# Editing an antibody against a Spo0A homolog

The target is a Stage 0 sporulation protein A homolog from Bacillota, possibly a single domain of it. The site combines a helix bearing charged and polar side chains with a neighbouring hydrophobic loop.

Target sequence: MEVIYSILFVDDEINVLNSLKRGVREESYKTFFALSGKEALEILEREEINVIITDAGMPEMNGLTLLNIVKKKYPHIVRMMLSGDSGMPQIGDSIKIGDVFKVINKPWKLEDELKVSIKEAIKYYKQQIK

The binder is an antibody Fv, made of heavy chain (HC) and light chain (LC) variable domains.

Starting design: VH: EVQLVESGGGLVKPGGSLKLSCAASGFDFDDYTMSWVRQTPEKRLEWVATINDDGNPTYYPDSVKGRFTISRDNAKNSLYLQMSSLRSEDTAMYYCARQLLMPLGSYLMDYWGQGTSVTVSS VL: EIVLTQSPALMAASPGEKVTITCSVSLSGGPGLLFWYQQKSETSPKPWIYGADNRVSGVPVRFSGSGSGTSYSLTISSMEAEDAATYYCQQSQKYLMTFGGGTKLEIK

This is the structural model for those sequences.
Amino acid sequence: MEVIYSILFVDDEINVLNSLKRGVREESYKTFFALSGKEALEILEREEINVIITDAGMPEMNGLTLLNIVKKKYPHIVRMMLSGDSGMPQIGDSIKIGDVFKVINKPWKLEDELKVSIKEAIKYYKQQIK
Amino acid sequence: EVQLVESGGGLVKPGGSLKLSCAASGFDFDDYTMSWVRQTPEKRLEWVATINDDGNPTYYPDSVKGRFTISRDNAKNSLYLQMSSLRSEDTAMYYCARQLLMPLGSYLMDYWGQGTSVTVSS
Amino acid sequence: EIVLTQSPALMAASPGEKVTITCSVSLSGGPGLLFWYQQKSETSPKPWIYGADNRVSGVPVRFSGSGSGTSYSLTISSMEAEDAATYYCQQSQKYLMTFGGGTKLEIK
């Protein structure tokens, strides 16, 4: 039986989510999209998600806050962050091993960075559940 | 238990060629990225090549790019390093290593073989 | 290009002494984790510590790691004879892997 992995993208900018949806439509994994941390948490309550990829700078619930909740509630979900040049990513000194699998800096290259990182995240997920 | 056994080392003259092999057992070889790492007579460790689990992509440092080719045969649980245009600075113990994917886009070499010695000398 | 500089290259410690070895990373390093390997004479390197404070299974609790950014250290709280070995730091960025020059630790 072929396992189909599910990826959740979280970003408060609809144009980013639409670009992501177009970019990954030919991939073998199932994709979900949320416009906020709150919507992402609602999706996690009802869907089996293997990888979550969130924007760092979101209103009300920023990406790091979202990922800390996911780490506590869904420890096997692989957590990734997209970091813009919005000035203050809290990633370097404040990110410890186990908090975030990977940080991708915006802007990214679809084939060279995002798709490769998603494949790595799925491989890491499989490594964790063995 | 994970085992990696290298072979094919020896004495070769500058400009010559040599093919190293690594036999893997005790794990699902085709699920792992593999690397070659060498240790010079001065005891420095130098990464030499990496190959993804399905054979692509491959990666090399500039020092060996164009001269060394990493390959694998997943049906035989075997990893290879074809070396050509060998130089005296390629003299080293060559290790086969299994990569473990770690957070932050990092790679740990969690199992190493015992190594095979390559000497490039006139 | 990332360069890892270990210090000291060689040191000796008596049983019970605290040992600290360092690894400096050029150009603030990438966001990747720093790894430590132990290599004893006539054997291949073994993974030892990863990240700031994570020991590989079986590594004695007297070993710890610390640091971030460009400066990292490995500490042995109380030296034992079996700890005599060469220690290497390593970091990867994307597909590039770089090792430090090694620190040979001897027992007095």

Residues are numbered sequentially along each chain, not by an antibody scheme. At the start, HC CDR-H3 lies against target Phe101 and the helix from Glu120 to Gln127, HC aspartates pair with target Lys123 and Lys130, and the LC rests against target Ile97.

All structures and binding changes here are computed, not measured in a laboratory. Each candidate is compared with the reference, the best design so far.

## HC p.Gly105Val

Problem: What happens when this CDR-H3 glycine becomes a branched valine?

Solution: Predicted affinity decreases, and the edit is dropped. The glycine only grazes target Phe101, and the valine cannot be placed reliably, so contacts offer no explanation. The loop may have little room here for a branched side chain.

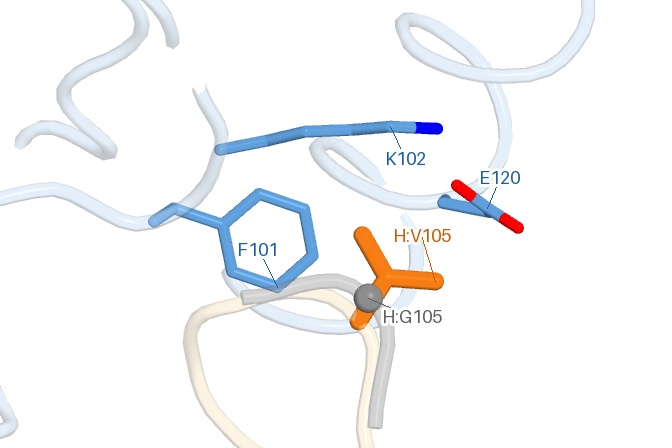
HC p.Gly105Val, with the old residue in gray, the new one in orange, and target Phe101, Lys102 and Glu120 in blue. Each close-up shows one of several predicted models, with close polar atoms joined by dashes; the text follows the consensus of the predictions, so the two can differ.

## HC p.Gly105Phe

Problem: How does an aromatic ring fare at the same position?

Solution: It is predicted to destabilize the complex greatly, so glycine stays. Again, the light touch on target Phe101 gives way to a structure too uncertain to interpret. Phenylalanine is larger than valine and costs more, which suggests a limit on size.

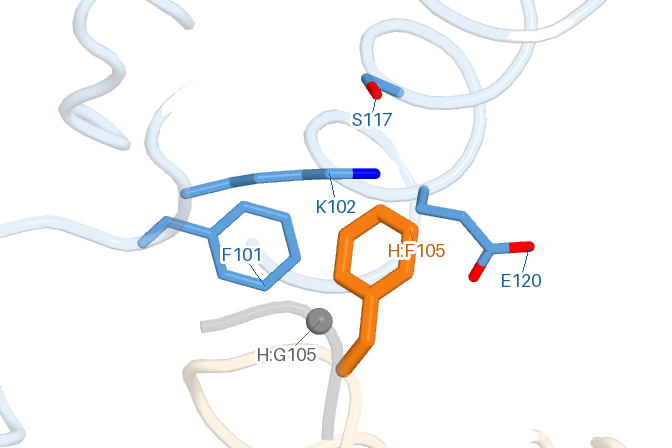
HC p.Gly105Phe, with target Phe101, Lys102, Ser117 and Glu120.

## HC p.Leu101Ile

Problem: Does it matter if this CDR-H3 leucine becomes its isomer, isoleucine?

Solution: Yes, the edit is predicted to stabilize the complex, and this candidate becomes the reference. Leucine lies against target Phe101, Glu120, Lys123 and Tyr124, with a backbone hydrogen bond to Gln127. Isoleucine keeps all of these except the Phe101 contact, so the contacts do not explain the gain. Branching closer to the backbone may steady the loop or fit the helix surface better.

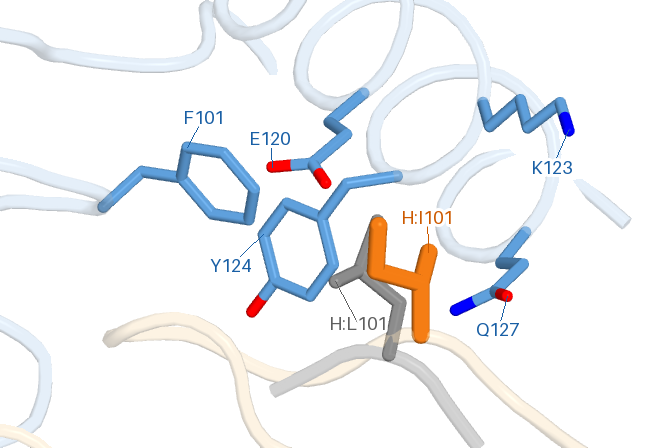
HC p.Leu101Ile, with target Phe101, Glu120, Lys123, Tyr124 and Gln127.

## HC p.Tyr107Arg

Problem: What follows from replacing this CDR-H3 tyrosine with a positively charged arginine?

Solution: The edit is predicted to be harmful and is not kept. In this reference, tyrosine only brushes target Glu120, whereas arginine forms a salt bridge with it. Elsewhere, HC Pro103 gains contact with target Ile97, and HC Ile101 loses contact with target Tyr124. A salt bridge requires both charges to shed some water, and this one may not repay that cost along with the changed packing.

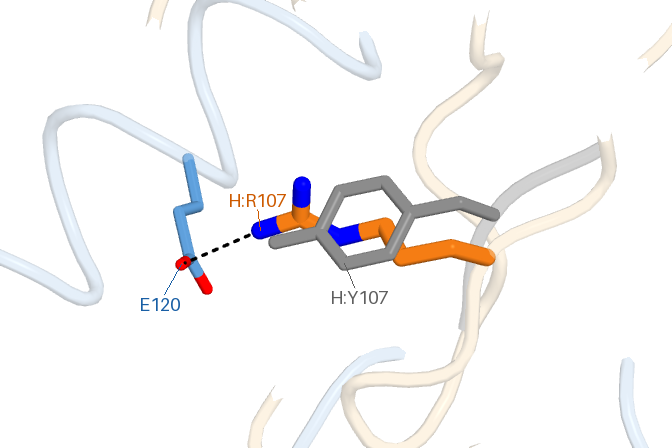
HC p.Tyr107Arg, with target Glu120.

## HC p.Asp31Tyr

Problem: In CDR-H1, what is the effect of trading an aspartate for a tyrosine?

Solution: Predicted affinity falls, so the aspartate remains. It forms salt bridges with target Lys126 and Lys130, while tyrosine merely rests against the same lysines. This positive patch appears to prefer an opposite charge to a larger, neutral surface.

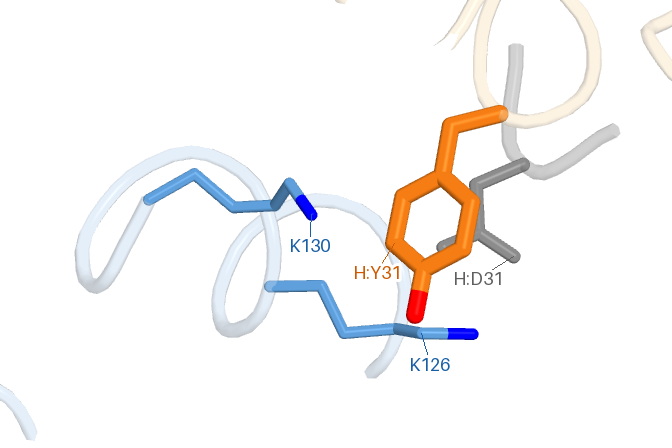
HC p.Asp31Tyr, with target Lys126 and Lys130.

## HC p.Tyr32Phe

Problem: What if the next CDR-H1 residue, a tyrosine, loses its hydroxyl group?

Solution: This is predicted to destabilize the complex, and the reference stands. Tyrosine makes a glancing contact with target Lys130, and phenylalanine has no consistent contact with the target. The hydroxyl may suit the polar surroundings or support the loop, though so faint a contact is thin evidence.

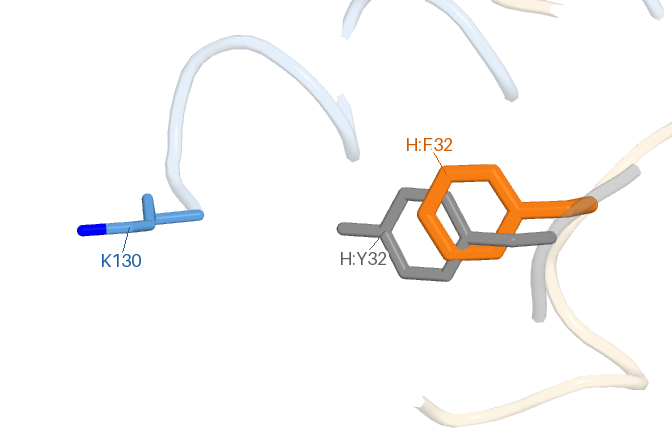
HC p.Tyr32Phe, with target Lys130.

## LC p.Asn54Gly

Problem: How does the complex respond when a CDR-L2 asparagine is cut back to glycine?

Solution: Predicted affinity is essentially unchanged, and the edit is not adopted. In the reference, asparagine just reaches target Ile97, while glycine makes no lasting contact. HC Ile101 also loses its contact with target Tyr124. The asparagine side chain seems to contribute little.

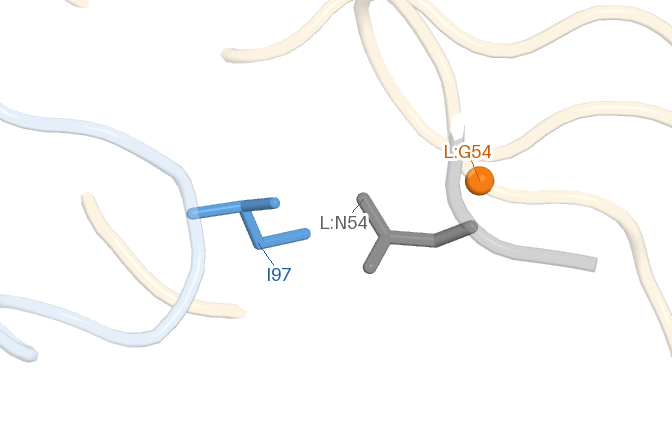
LC p.Asn54Gly, with target Ile97.

## HC p.Leu104Phe

Problem: What does a larger hydrophobic residue do in place of this CDR-H3 leucine?

Solution: It is predicted to be harmless but brings no gain, so leucine stays. Both residues form a backbone-to-backbone hydrogen bond with target Phe101. The ring adds packing against target Ile95, Lys96 and Ile97, which shows that more contact need not raise predicted affinity. The shared backbone bond may be what matters most.

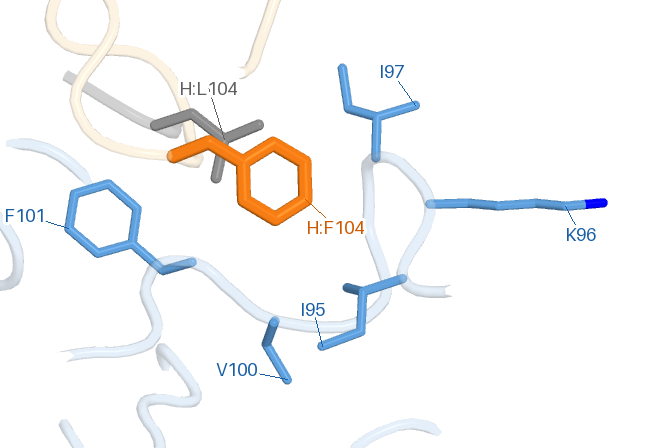
HC p.Leu104Phe, with target Ile95, Lys96, Ile97, Val100 and Phe101.

## HC p.Thr33Asp

Problem: What comes of turning a CDR-H1 threonine into a negatively charged aspartate?

Solution: Predicted affinity increases, and the edit joins HC p.Leu101Ile in the reference. Threonine has no stable contact with the target, but aspartate forms a salt bridge with target Lys123. The gain probably comes from matching a charge on the lysine-rich helix without giving up an existing contact.

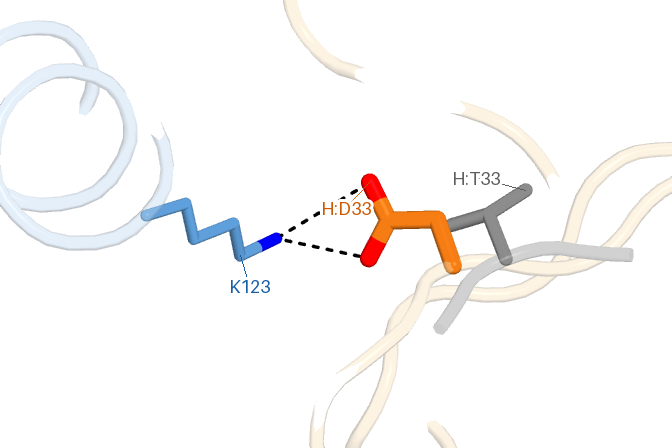
HC p.Thr33Asp, with target Lys123.

## HC p.Leu104Glu

Problem: How does a negative charge fare when glutamate replaces this leucine in CDR-H3?

Solution: The edit is predicted to be harmful and is discarded. Leucine's backbone hydrogen bond with target Phe101 disappears, and glutamate lies against target Ile91 instead. Leucine and phenylalanine both preserve that bond, so a charge beside this hydrophobic patch may pull the backbone out of position.

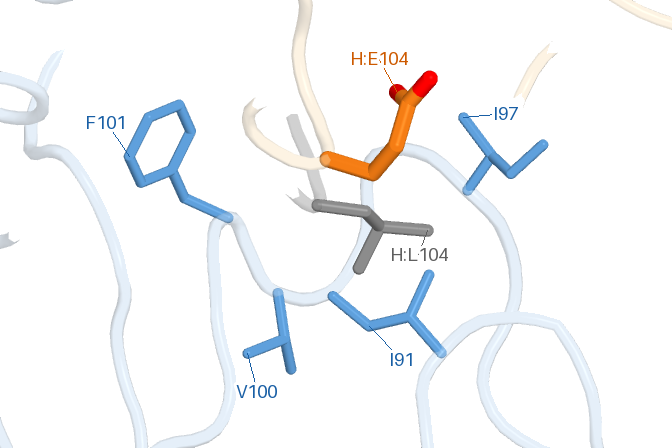
HC p.Leu104Glu, with target Ile91, Ile97, Val100 and Phe101.

## HC p.Asp31Tyr with HC Asp33 present

Problem: Now that CDR-H1 carries an extra aspartate, what does tyrosine do at HC position 31?

Solution: Once more it is predicted to destabilize the complex, and it is left out. The salt bridges to target Lys126 and Lys130 give way to simple packing against Lys126. HC Asp53 picks up a salt bridge with target Lys126, but apparently does not make up for the loss.

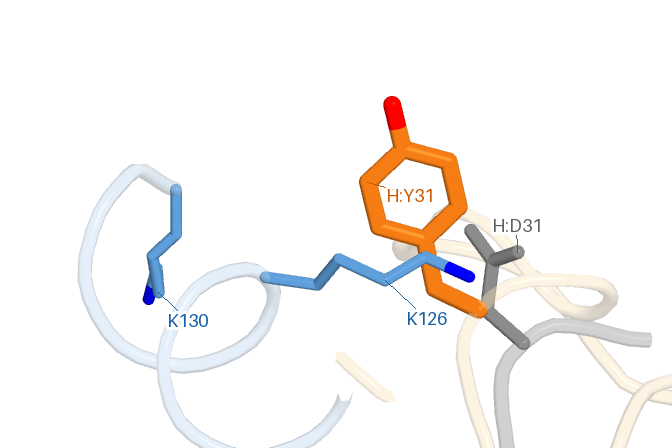
HC p.Asp31Tyr, with target Lys126 and Lys130.

## HC p.Tyr107Arg with HC Asp33 present

Problem: How does arginine at this CDR-H3 position compare with the updated reference?

Solution: This time predicted affinity holds about level, and tyrosine is retained. Here tyrosine hydrogen-bonds to target Glu120, and arginine replaces that bond with a salt bridge. HC Ile101 again loses contact with target Tyr124, so that loss alone cannot explain the earlier decrease. In neither setting does the salt bridge bring a predicted advantage.

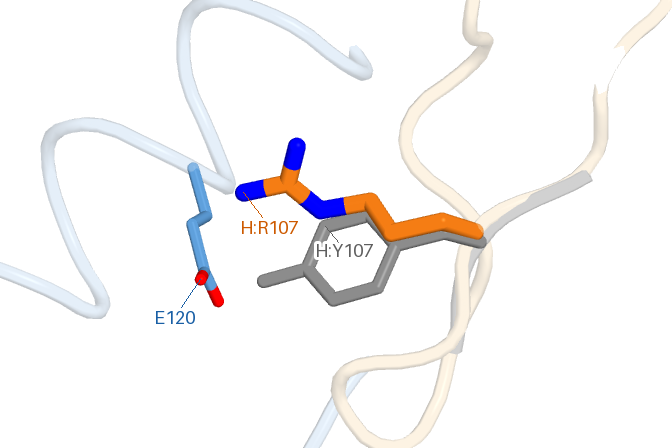
HC p.Tyr107Arg, with target Glu120.

## HC p.Pro103Val

Problem: What happens when the proline in CDR-H3 becomes a valine of similar size?

Solution: Predicted affinity decreases, so proline is kept. Both residues sit against target Phe101 and Tyr124, leaving the result unexplained by contacts. Proline's ring restricts the backbone and may hold the loop in a shape that suits the site.

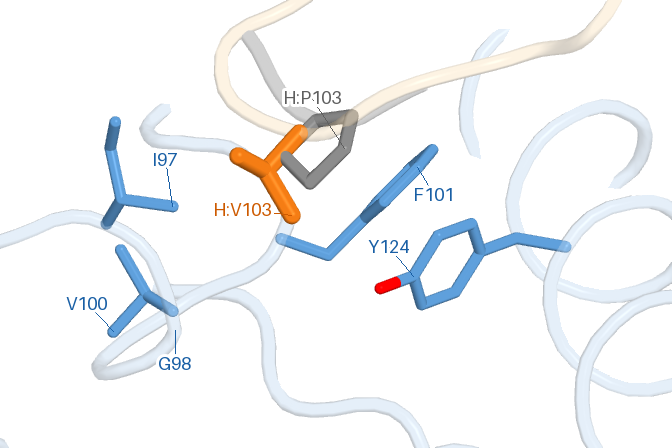
HC p.Pro103Val, with target Ile97, Gly98, Val100, Phe101 and Tyr124.

## HC p.Gly105Ser

Problem: What is the effect of serine in place of this CDR-H3 glycine?

Solution: The edit is predicted to be helpful, and the candidate becomes the reference. Glycine has no persistent target contact at this stage, while serine hydrogen-bonds to Lys102 on a target strand. A small polar side chain may fit where bulkier hydrophobic ones do not, although valine and phenylalanine are tested only in the starting design.

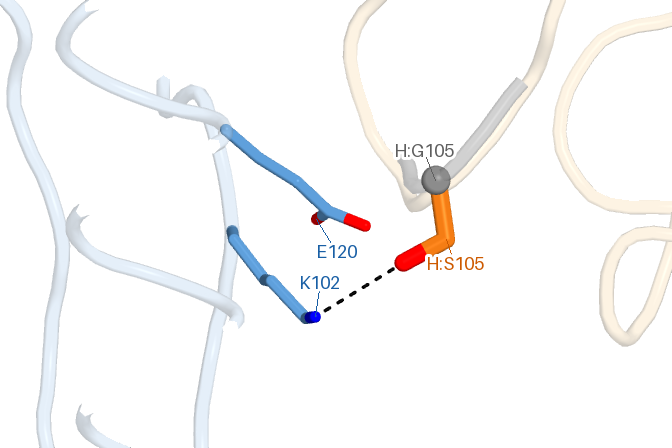
HC p.Gly105Ser, with target Lys102 and Glu120.

## The resulting design

The best design overall carries HC p.Thr33Asp, p.Leu101Ile and p.Gly105Ser. Its predicted binding is far better than that of the starting design, and its interface is modelled with moderate confidence.

Final design: VH: EVQLVESGGGLVKPGGSLKLSCAASGFDFDDYDMSWVRQTPEKRLEWVATINDDGNPTYYPDSVKGRFTISRDNAKNSLYLQMSSLRSEDTAMYYCARQLIMPLSSYLMDYWGQGTSVTVSS VL: EIVLTQSPALMAASPGEKVTITCSVSLSGGPGLLFWYQQKSETSPKPWIYGADNRVSGVPVRFSGSGSGTSYSLTISSMEAEDAATYYCQQSQKYLMTFGGGTKLEIK

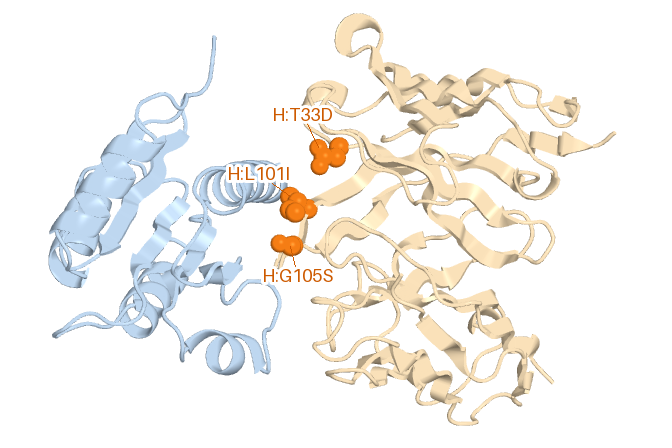
The whole final complex, with the target in pale blue, the binder in pale orange and the side chains that differ from the start as orange spheres.

## What does this target want from a binder?

The predictions favor an acidic CDR-H1 facing the target's lysines. In the final model, HC Asp28 pairs with target Lys130, HC Asp31 with target Lys126 and Lys130, and HC Asp33 with target Lys123, which also hydrogen-bonds to HC Asn52.

At the centre, they favor a hydrophobic CDR-H3 of a particular shape. HC Ile101 and Pro103 both lie against target Phe101 and Tyr124 in the final model, while HC Leu100 and the HC Ile101 backbone engage target Gln127. HC position 104 accepts leucine or phenylalanine, either of which keeps the backbone bond to target Phe101. LC Leu33 covers target Ile97.

Around this core, the favored design uses neutral hydrogen-bonding groups: a small serine at HC position 105 for target Lys102, and HC Tyr107 and LC Tyr95 for target Glu120.

Within the HC, the predictions argue against hydrophobic bulk at position 105, a negative charge at 104, tyrosine in place of Asp31, and the loss of either Pro103 or the Tyr32 hydroxyl. Arginine at HC position 107 is at best neutral for predicted affinity, despite its salt bridge.